# Reading the interface of a minibinder for an HpcH/HpaI aldolase-family protein

The target is an HpcH/HpaI aldolase/citrate lyase domain-containing protein from Pseudomonadota.

Target sequence: MKNLLKEKLRKNIPFAGVTLNFGSIRATEILARSGFDFLMVDLQHGNFDKNSAMDSIHAILATDTVPLARISDNNPGAINDVLDAGAQGVVIPMVDNAEDARKAVRAALYSPLGKRSKGGSAPIIYGDDYAKKANDEIMIIVMIETADAVNNINNIFAVKGISACLVGTSDLSLDMDCSRDSEELRAAINKVIEAGEKYGVPVGSAVGSTAEITKFTEPKPAFYLISHDQGLLKSAAEMMAKDLKLAMKHKE

Starting binder sequence: RSLEEVLKAFEKMIAHAKELLDRVIEDEKGPTEFTPAQKRFVYKYYARLVDRYEVTLREYEEEKRRQ

Modelled complex:
């Protein structure tokens, strides 16, 4: 097993991905070929169950795109389920303190770094050496999405075993009672990135548009999460319907 | 990755799953290597890969006709 996202992090190459909400293997297959670096199978807010998530993870593995999964909560069983299904990284929502981060790391890594139980389908998918490589190749991604988490960031990032952080900007801006365009949100994101540099934790950010990416100054996020399958479909369909109405009314 | 490269990736995954399926079938005749859950997974995994390969192959063939 080789995680292409961890390779990009080592080389300081930025990357981006999209959330999967539909629970559709066909939508997954289309998006896995679309040029994103990762797809996040969303068991927190998406329409996946354990089996449909596994099916989508396997479909992504036929491409260069990396399968990540966001679990519904910080539960060791939920973490094990997605990793055993073959996800190359787990995204843990609502990490507010060091204890939350330690719990996630303990569940996701094999001994001696954690207490992940051997088993499941991952050795079948990746081969007999999976258990030897998994601690080095699996991404443990903690989400920072509350003001309390930002205030605790140094304690969170001091926890050994965190692979990366994702700033959940929609929930963070709501929790801070500020807009997505606010200087307050940008300052919070910059604080997390600066802590990440201090502790060796790469920091990515959720963004609402590609324009938000161009507004970052140094230090920049290491990676981005933009949009989701439902949003991409909705936007493309609305644009086509609008363009068709205009074309049908065109007079030369 | 092109649809041709995706098809090649599926072929490798199917070949691996086929080897596991052959071991599951042989395991039913002798010493247990797999749990019942792992046997069910291997059957389903193989079948799913073949189904997705066939869908992708049809898409690839349609793209070739448009060129």
């Amino acid at each position: 097993m080789k995680n292409l996202l961890k390779e990009k992090l080592r080389k300081n190459i930025p990357f981006a991905g999209v959330t999967l909400n539909f629970g559709s293997i066909r939508a997954t297959e289309i998006l896995a070929r679309s040029g994103f670096d990762f797809l996040m199978v969303d068991l927190q807010h998406g329409n996946f169950d354990k089996n449909s998530a596994m099916d989508s993870i396997h479909a992504i593995l036929a491409t260069d795109t990396v399968p990540l999964a966001r679990i519904s909560d910080n539960n060791p069983g939920a973490i094990n389920d997605v990793l055993d299904a073959g996800a190359q990284g787990v995204v843990i929502p609502m990490v507010d303190n060091a204890e939350d981060a330690r719990k996630a790391v303990r569940a996701a890594l094999y001994s001696p770094l954690g207490k992940r139980s051997k088993g499941g389908s991952a050795p079948i998918i990746y081969g007999d050496d999976y258990a030897k490589k998994a601690n080095d190749e699996i991404m443990i991604i903690v989400m920072i999405e509350t003001a309390d988490a930002v205030n605790n960031i140094n304690n969170i990032f001091a926890v050994k075993g965190i692979s990366a952080c994702l700033v959940g900007t929609s929930d963070l801006s709501l929790d801070m009672d500020c807009s997505r365009d606010s200087e307050e949100l940008r300052a919070a994101i910059n604080k997390v990135i600066e802590a990440g540099e201090k502790y060796g934790v790469p920091v990515g950010s959720a963004v609402g548009s590609t324009a938000e990416i161009t507004k970052f100054t140094e230090p920049k996020p290491a990676f981005y999460l933009i949009s989701h399958d439902q949003g991409l479909l909705k936007s493309a369909a609305e644009m086509m319907a609008k363009d068709l109405k205009l074309a049908m009314k065109h007079k030369e | 990755r092109s649809l041709e490269e995706v098809l090649k990736a599926f072929e490798k995954m199917i070949a691996h799953a086929k080897e596991l399926l052959d071991r599951v079938i042989e395991d039913e005749k002798g010493p247990t290597e797999f749990t019942p859950a792992q046997k069910r997974f291997v059957y389903k995994y193989y079948a799913r890969l073949v189904d997705r390969y066939e869908v992708t192959l049809r898409e690839y063939e349609e793209e070739k006709r448009r060129q």

Every structure and outcome here is computed rather than measured, with each effect judged by comparing predicted interfaces.

## The two binder helices and the N-terminus

Round 1. Is a binder with glutamine 38 to phenylalanine and tyrosine 45 to alanine worth synthesizing for tighter binding?

Prediction: No, it probably binds worse. In the parent sequence, meaning the best design so far, Gln38 rests against the target's Ile124 and Tyr45 against its His58. The variant cannot be placed confidently on the target. Losing the tyrosine ring may leave a gap, but either mutation could be responsible.

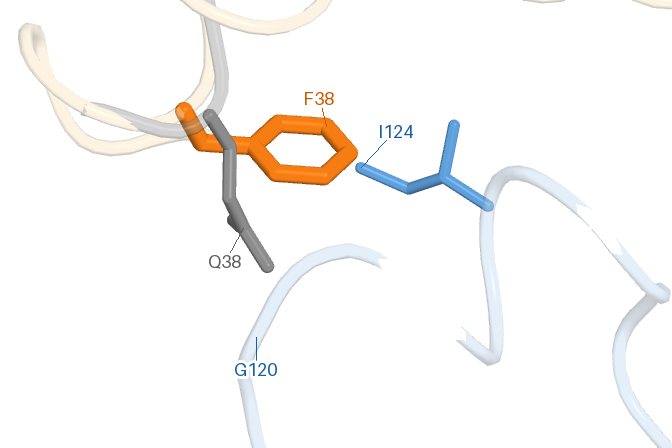
Glutamine 38 to phenylalanine, overlaid on the parent's pose near target Gly120 and Ile124, with the old side chain gray, the new one orange and target residues blue. Here and below, any dashes link polar atoms that lie close in one sampled model; the text counts only contacts that most of the models share.

Round 2. Should I prioritize histidine 16 to leucine when choosing which binders to make?

Prediction: No, modelled binding falls sharply. The binder's His16 forms a hydrogen bond to the backbone of target Ile124. A leucine side chain cannot make that bond, which may explain why the variant has no reliable placement.

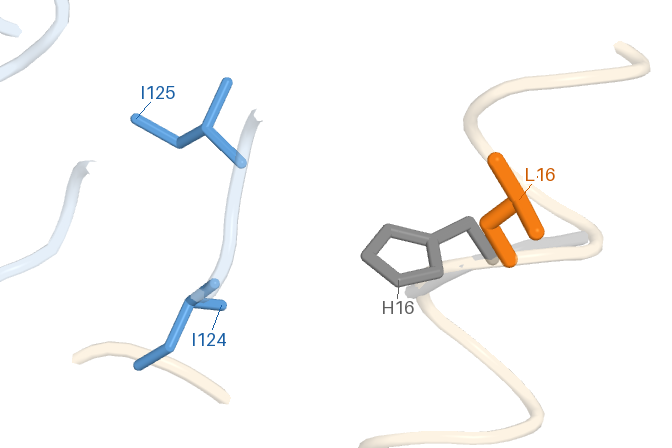
Histidine 16 to leucine, overlaid on the parent's pose beside target Ile124 and Ile125.

Round 3. If arginine 1 to methionine goes into the binder, is the complex more or less stable?

Prediction: Less stable. Arg1 lies against target Thr63 and Asp64, forms a salt bridge with the latter and hydrogen bonds to the backbone of Ala62. The variant's position is uncertain, but giving up a positive charge beside an aspartate is a plausible cost in this parent sequence.

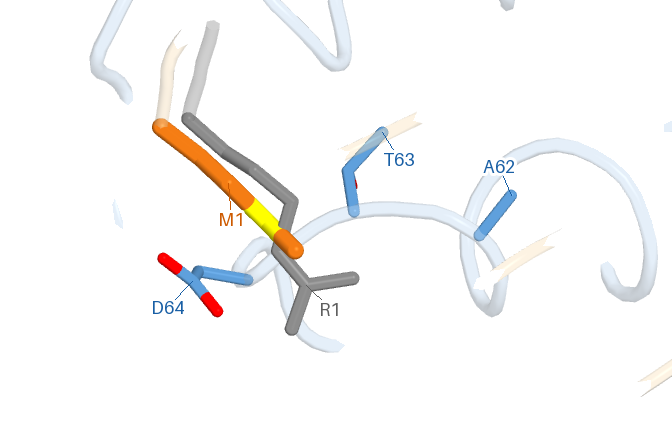
Arginine 1 to methionine, overlaid on the parent's pose near target Ala62, Thr63 and Asp64.

Round 4. Should I worry that phenylalanine 10 to valine with glutamate 59 to tryptophan might wreck binding?

Prediction: Yes, binding is expected to worsen greatly. The binder's Phe10 covers target Ala62, while Glu59 pairs with the target's Arg26 and Arg33. One mutation shrinks a nonpolar side chain and the other removes a complementary charge. No dependable arrangement emerges, and their effects cannot be separated.

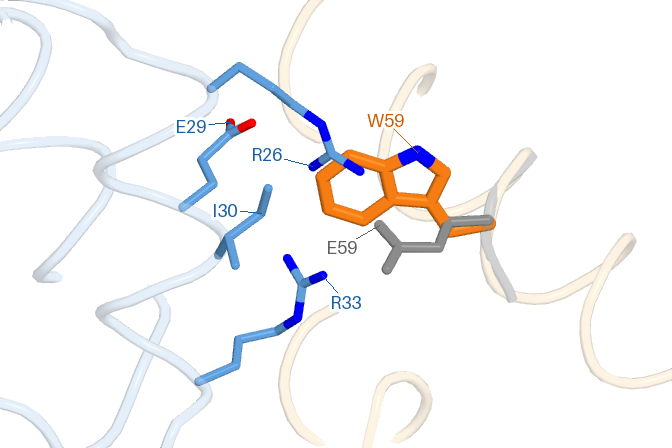
Glutamate 59 to tryptophan, overlaid on the parent's pose near target Arg26, Glu29, Ile30 and Arg33.

Round 5. What is the verdict on histidine 16 to methionine with glutamate 59 to tyrosine: tighter, looser or the same?

Prediction: Much looser. Methionine is a poor substitute for His16 in hydrogen bonding to target Ile124, and neutral tyrosine cannot form salt bridges with target Arg26 and Arg33. Both losses could matter, though the new contacts are too uncertain to read.

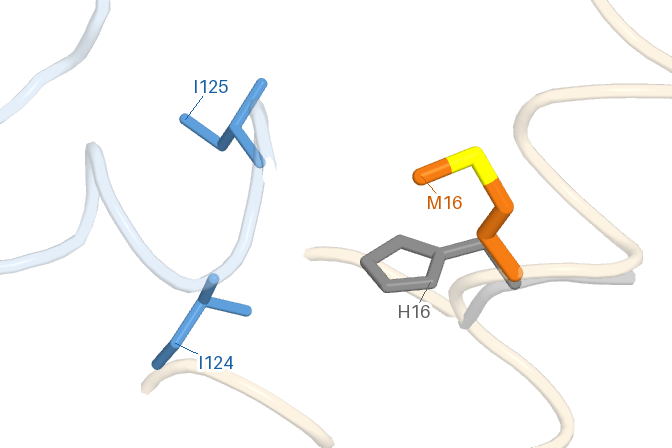
Histidine 16 to methionine, overlaid on the parent's pose beside target Ile124 and Ile125.

Round 6. Is histidine 16 to phenylalanine with phenylalanine 41 to valine worth making if I want a tighter binder?

Prediction: No, it probably binds far worse. The binder's Phe41 nestles among target Met54, His58, Ser121, Ile124 and Ile125, a patch that valine is likely too small to span. Phenylalanine at 16 also forfeits the histidine's hydrogen bond, and the variant finds no convincing fit.

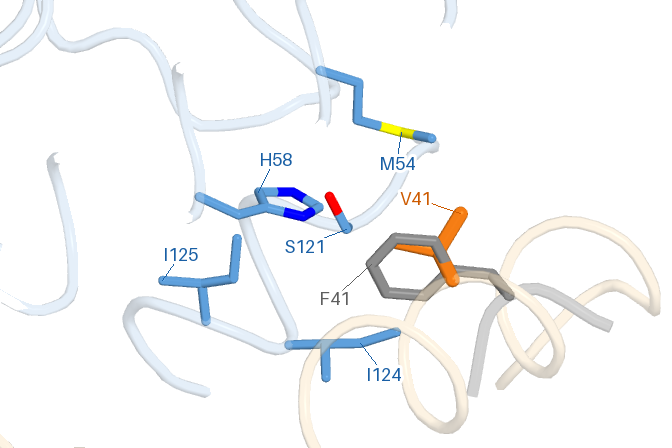
Phenylalanine 41 to valine, with target Met54, His58, Ser121, Ile124 and Ile125.

Round 7. Does phenylalanine 10 to isoleucine deserve priority?

Prediction: No, computed binding falls. Isoleucine is still nonpolar, but its shorter, branched shape may not reach target Ala62 as the ring does. With no trustworthy model of this complex, that remains an inference. The starting design is still the parent sequence.

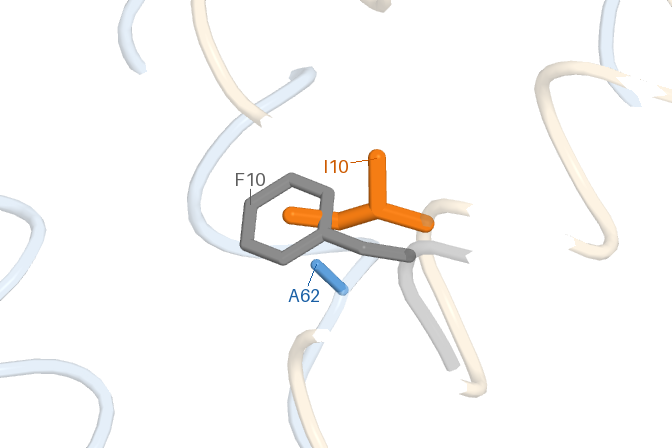
Phenylalanine 10 to isoleucine, beside target Ala62.

## Around the target's Asp128, Asp64 and Asp55

Round 8. Does leucine 20 to tyrosine make the complex more or less stable?

Prediction: Much more stable. Leu20 touches only Ile124 of the target. Tyr20 keeps that contact, leans on target Pro123, and hydrogen bonds to the backbones of Pro123 and Asp128 and to the Asp128 side chain. The binder's Gln38 also gains a bond to the backbone of target Gly120. Tyrosine seems to suit this spot because its ring covers nonpolar surface while its hydroxyl reaches polar groups beyond. Tyr20 joins the parent sequence.

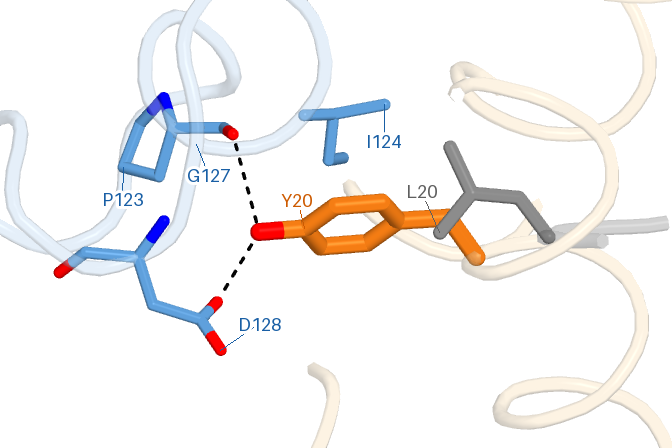
Leucine 20 to tyrosine, with target Pro123, Ile124, Gly127 and Asp128.

Round 9. I'm worried that glutamate 5 to arginine with arginine 48 to phenylalanine might spoil binding. Should I be?

Prediction: No, the pair is expected to enhance it. Glu5 has no lasting partner, whereas Arg5 forms a salt bridge with target Asp64. Phe48 gives up the arginine's salt bridge to target Asp55 but stays against that residue and also reaches Ile25 and His58. Meanwhile, the binder's Arg1 loses its bond to the backbone of target Ala62. Better charge matching, broader packing or both may explain the gain, and both mutations are carried forward.

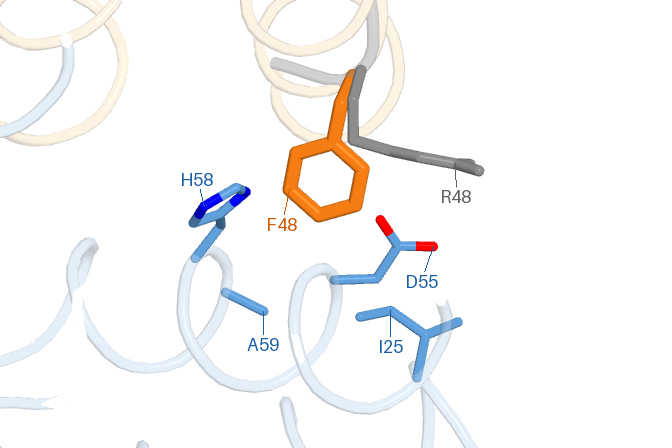
Arginine 48 to phenylalanine, with target Ile25, Asp55, His58 and Ala59.

Round 10. Tighter, looser or the same: what does lysine 44 to glutamine give?

Prediction: About the same. Lys44 only grazes target Asn51 and Asp55, and Gln44 makes no persistent contact, so there appears to be little to lose or gain. The parent sequence keeps lysine.

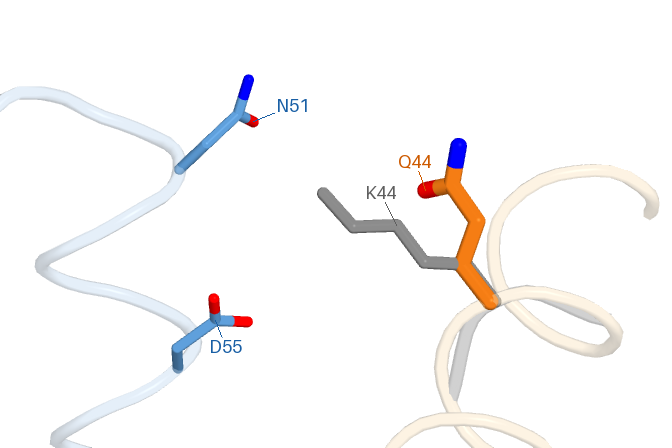
Lysine 44 to glutamine, near target Asn51 and Asp55.

## The surface around the target's His58 and Ile124

Round 11. For tighter binding, is it worth synthesizing leucine 3 to glutamine with phenylalanine 41 to histidine?

Prediction: No, it probably binds worse. Gln3 lets go of target Arg33, which Leu3 touches, and His41 retains only target Ser121 from the phenylalanine's patch. Elsewhere, the binder's Tyr45 meets target Ile124 as Gln38 leaves it, and its Thr56 gains a hydrogen bond to target Arg33 as Glu59 loses that salt bridge. Both new side chains may be too polar for the packing they replace, and neither is kept.

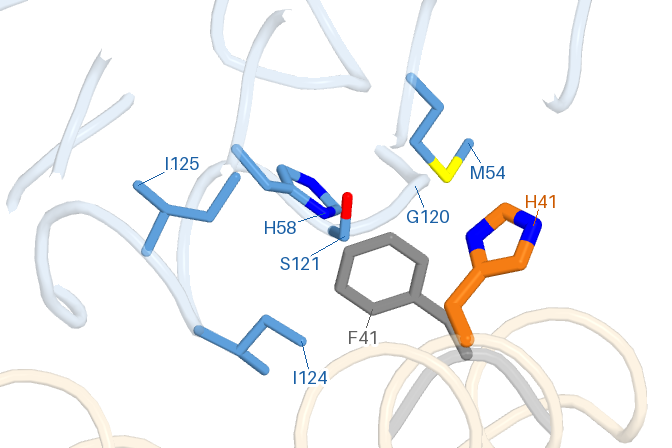
Phenylalanine 41 to histidine, with target Met54, His58, Ser121, Ile124 and Ile125.

Round 12. Should phenylalanine 48 to threonine move up my list of binders to make?

Prediction: No, move it down, as modelled binding falls. Phe48 spreads across target Ile25, Asp55 and His58, while Thr48 scarcely reaches Asp55. A new contact between the binder's Lys44 and target Met54 apparently does not compensate. Phe48 stays, and the comparison suggests that this position needs reach.

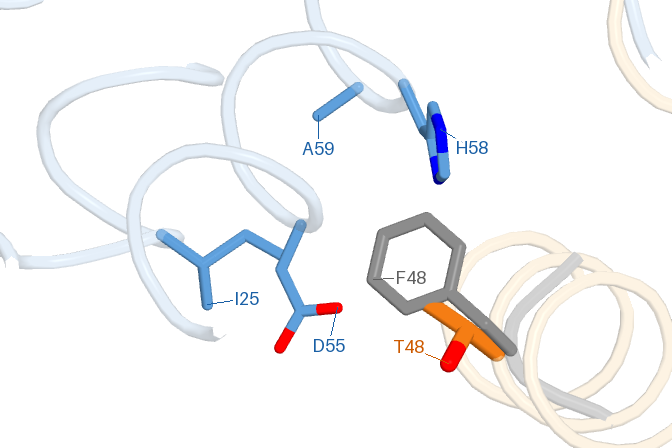
Phenylalanine 48 to threonine, with target Ile25, Asp55, His58 and Ala59.

Round 13. With phenylalanine 41 to alanine and threonine 56 to lysine, is the complex more or less stable?

Prediction: Far less stable. Alanine removes the ring lying between target Met54, His58 and Ile124. Thr56 only brushes target Arg33, but lysine there could bring two positive charges together. The variant cannot be positioned reliably, so either explanation is tentative, and both mutations are dropped.

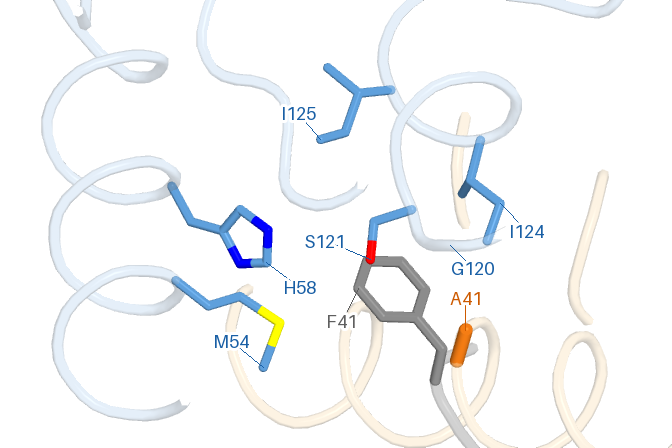
Phenylalanine 41 to alanine, with target Met54, His58, Ser121, Ile124 and Ile125.

Round 14. Is there reason to fear for binding with tyrosine 20 to phenylalanine and arginine 52 to methionine?

Prediction: Yes, binding is predicted to be far worse. Phe20 lies against target Pro123 and Ile124 but, lacking the hydroxyl, loses the hydrogen bonds to Pro123 and Asp128. Met52 touches target Ile25 and Glu29 and avoids the arginine's like-charge approach to Arg26, yet sacrifices the salt bridge with Glu29. Packing survives at both sites, which points to the lost polar contacts without showing which matter most. The parent sequence stands.

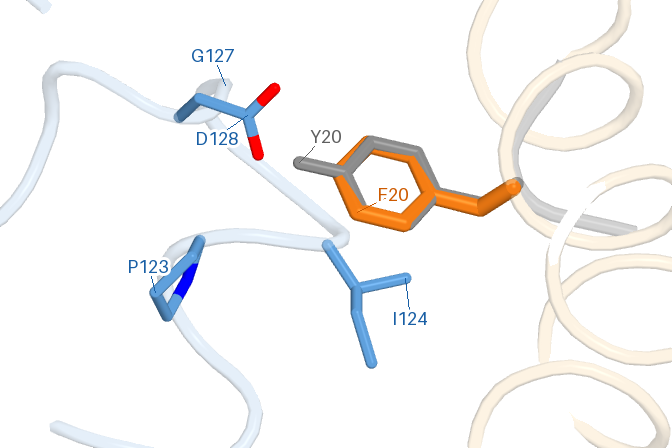
Tyrosine 20 to phenylalanine, with target Pro123, Ile124, Gly127 and Asp128.

Round 15. What is the verdict on tyrosine 45 to glutamine: tighter, looser or unchanged?

Prediction: Looser. Tyr45 sits against target His58 and Ile125, whereas Gln45 only skims them and Ile124. The binder's Gln38 loses its bond to target Gly120, although Lys44 picks up target Met54. A broad ring probably fills this space better than a flexible amide, and Tyr45 is retained.

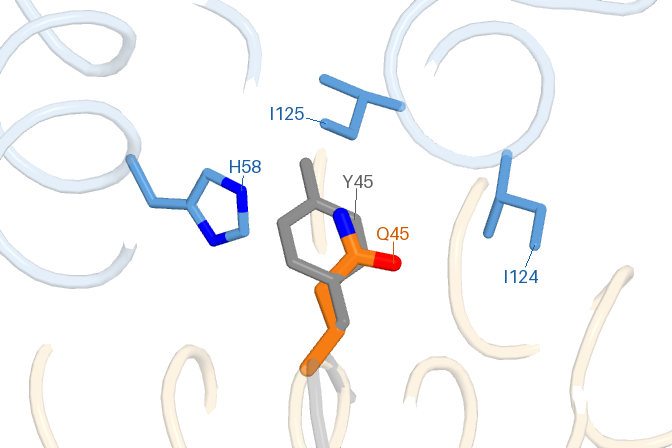
Tyrosine 45 to glutamine, with target His58, Ile124 and Ile125.

## The binder's N-terminal end and the central patch

Round 16. Is arginine 1 to methionine with alanine 9 to arginine worth synthesizing if my goal is tighter binding?

Prediction: Yes, likely worth it. In the current parent sequence, Arg1 no longer holds on to the target. Met1 settles against target Thr63 and Asp64 and makes a backbone-to-backbone hydrogen bond with Arg33. Arg9 keeps the alanine's contact with target Ala62, adding a bond to the Thr63 backbone and a salt bridge with Asp64.

Met1 alone is unfavorable in round 3, where it replaces the only binder residue forming a salt bridge with target Asp64. Here Arg5 and Arg9 supply that charge, which may make methionine affordable. Neither mutation can take sole credit, and both enter the parent sequence.

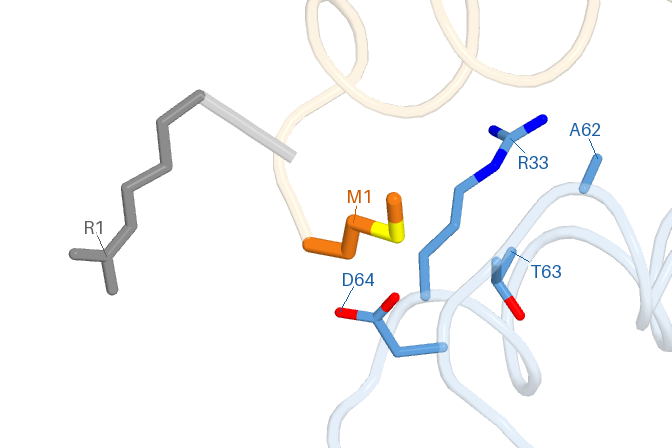
Arginine 1 to methionine, with the previous binder overlaid on the new pose near target Arg33, Ala62, Thr63 and Asp64.

Round 17. Should I prioritize leucine 3 to tryptophan with phenylalanine 41 to leucine?

Prediction: No, computed binding drops steeply. Trp3 touches target Arg33 just as Leu3 does, but Leu41 trades the phenylalanine's whole patch for target Gly120. The binder's Gln38 loses its bonds to the backbones of target Gly119 and Gly120, while Arg9 gains one to target Leu61 and Tyr45 meets target Ile124. The contacts cast suspicion on position 41, though it is not isolated. Neither mutation is kept.

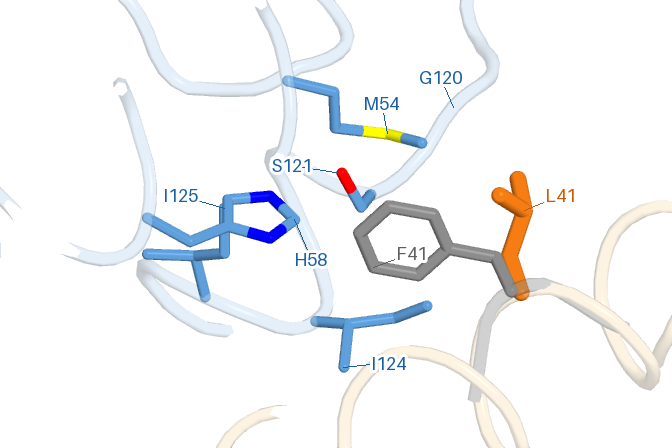
Phenylalanine 41 to leucine, with target Met54, His58, Gly120, Ser121, Ile124 and Ile125.

## The whole interface

The best design is the variant from round 16, which is predicted to bind far better than the start. It carries arginine 1 to methionine, glutamate 5 to arginine, alanine 9 to arginine, leucine 20 to tyrosine and arginine 48 to phenylalanine.

Final binder sequence: MSLERVLKRFEKMIAHAKEYLDRVIEDEKGPTEFTPAQKRFVYKYYAFLVDRYEVTLREYEEEKRRQ

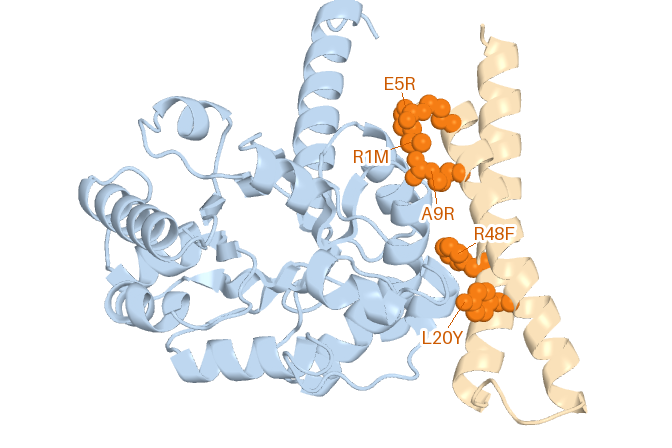
The final complex, with the target pale blue, the binder pale orange and side chains that differ from the start as orange spheres.

The predictions favor an aromatic center on the binder's second helix: Phe41 among target Met54, His58, Ser121, Ile124 and Ile125, Tyr45 against His58 and Ile125, and Phe48 across Ile25, Asp55 and His58. On the first helix, they favor Phe10 over target Ala62, along with rings that can hydrogen bond: His16 to the backbone of target Ile124, and especially Tyr20 to target Pro123 and Asp128.

Around that center they favor complementary charges, though this evidence comes mostly from paired mutations. The binder's Arg5 and Arg9 face target Asp64, Arg52 faces target Glu29, and Glu59 faces target Arg26 and Arg33. The predictions argue against smaller side chains at binder positions 10, 41, 45 and 48, against removing the hydrogen-bonding groups at 16 and 20, and against leaving those charged target residues without a partner.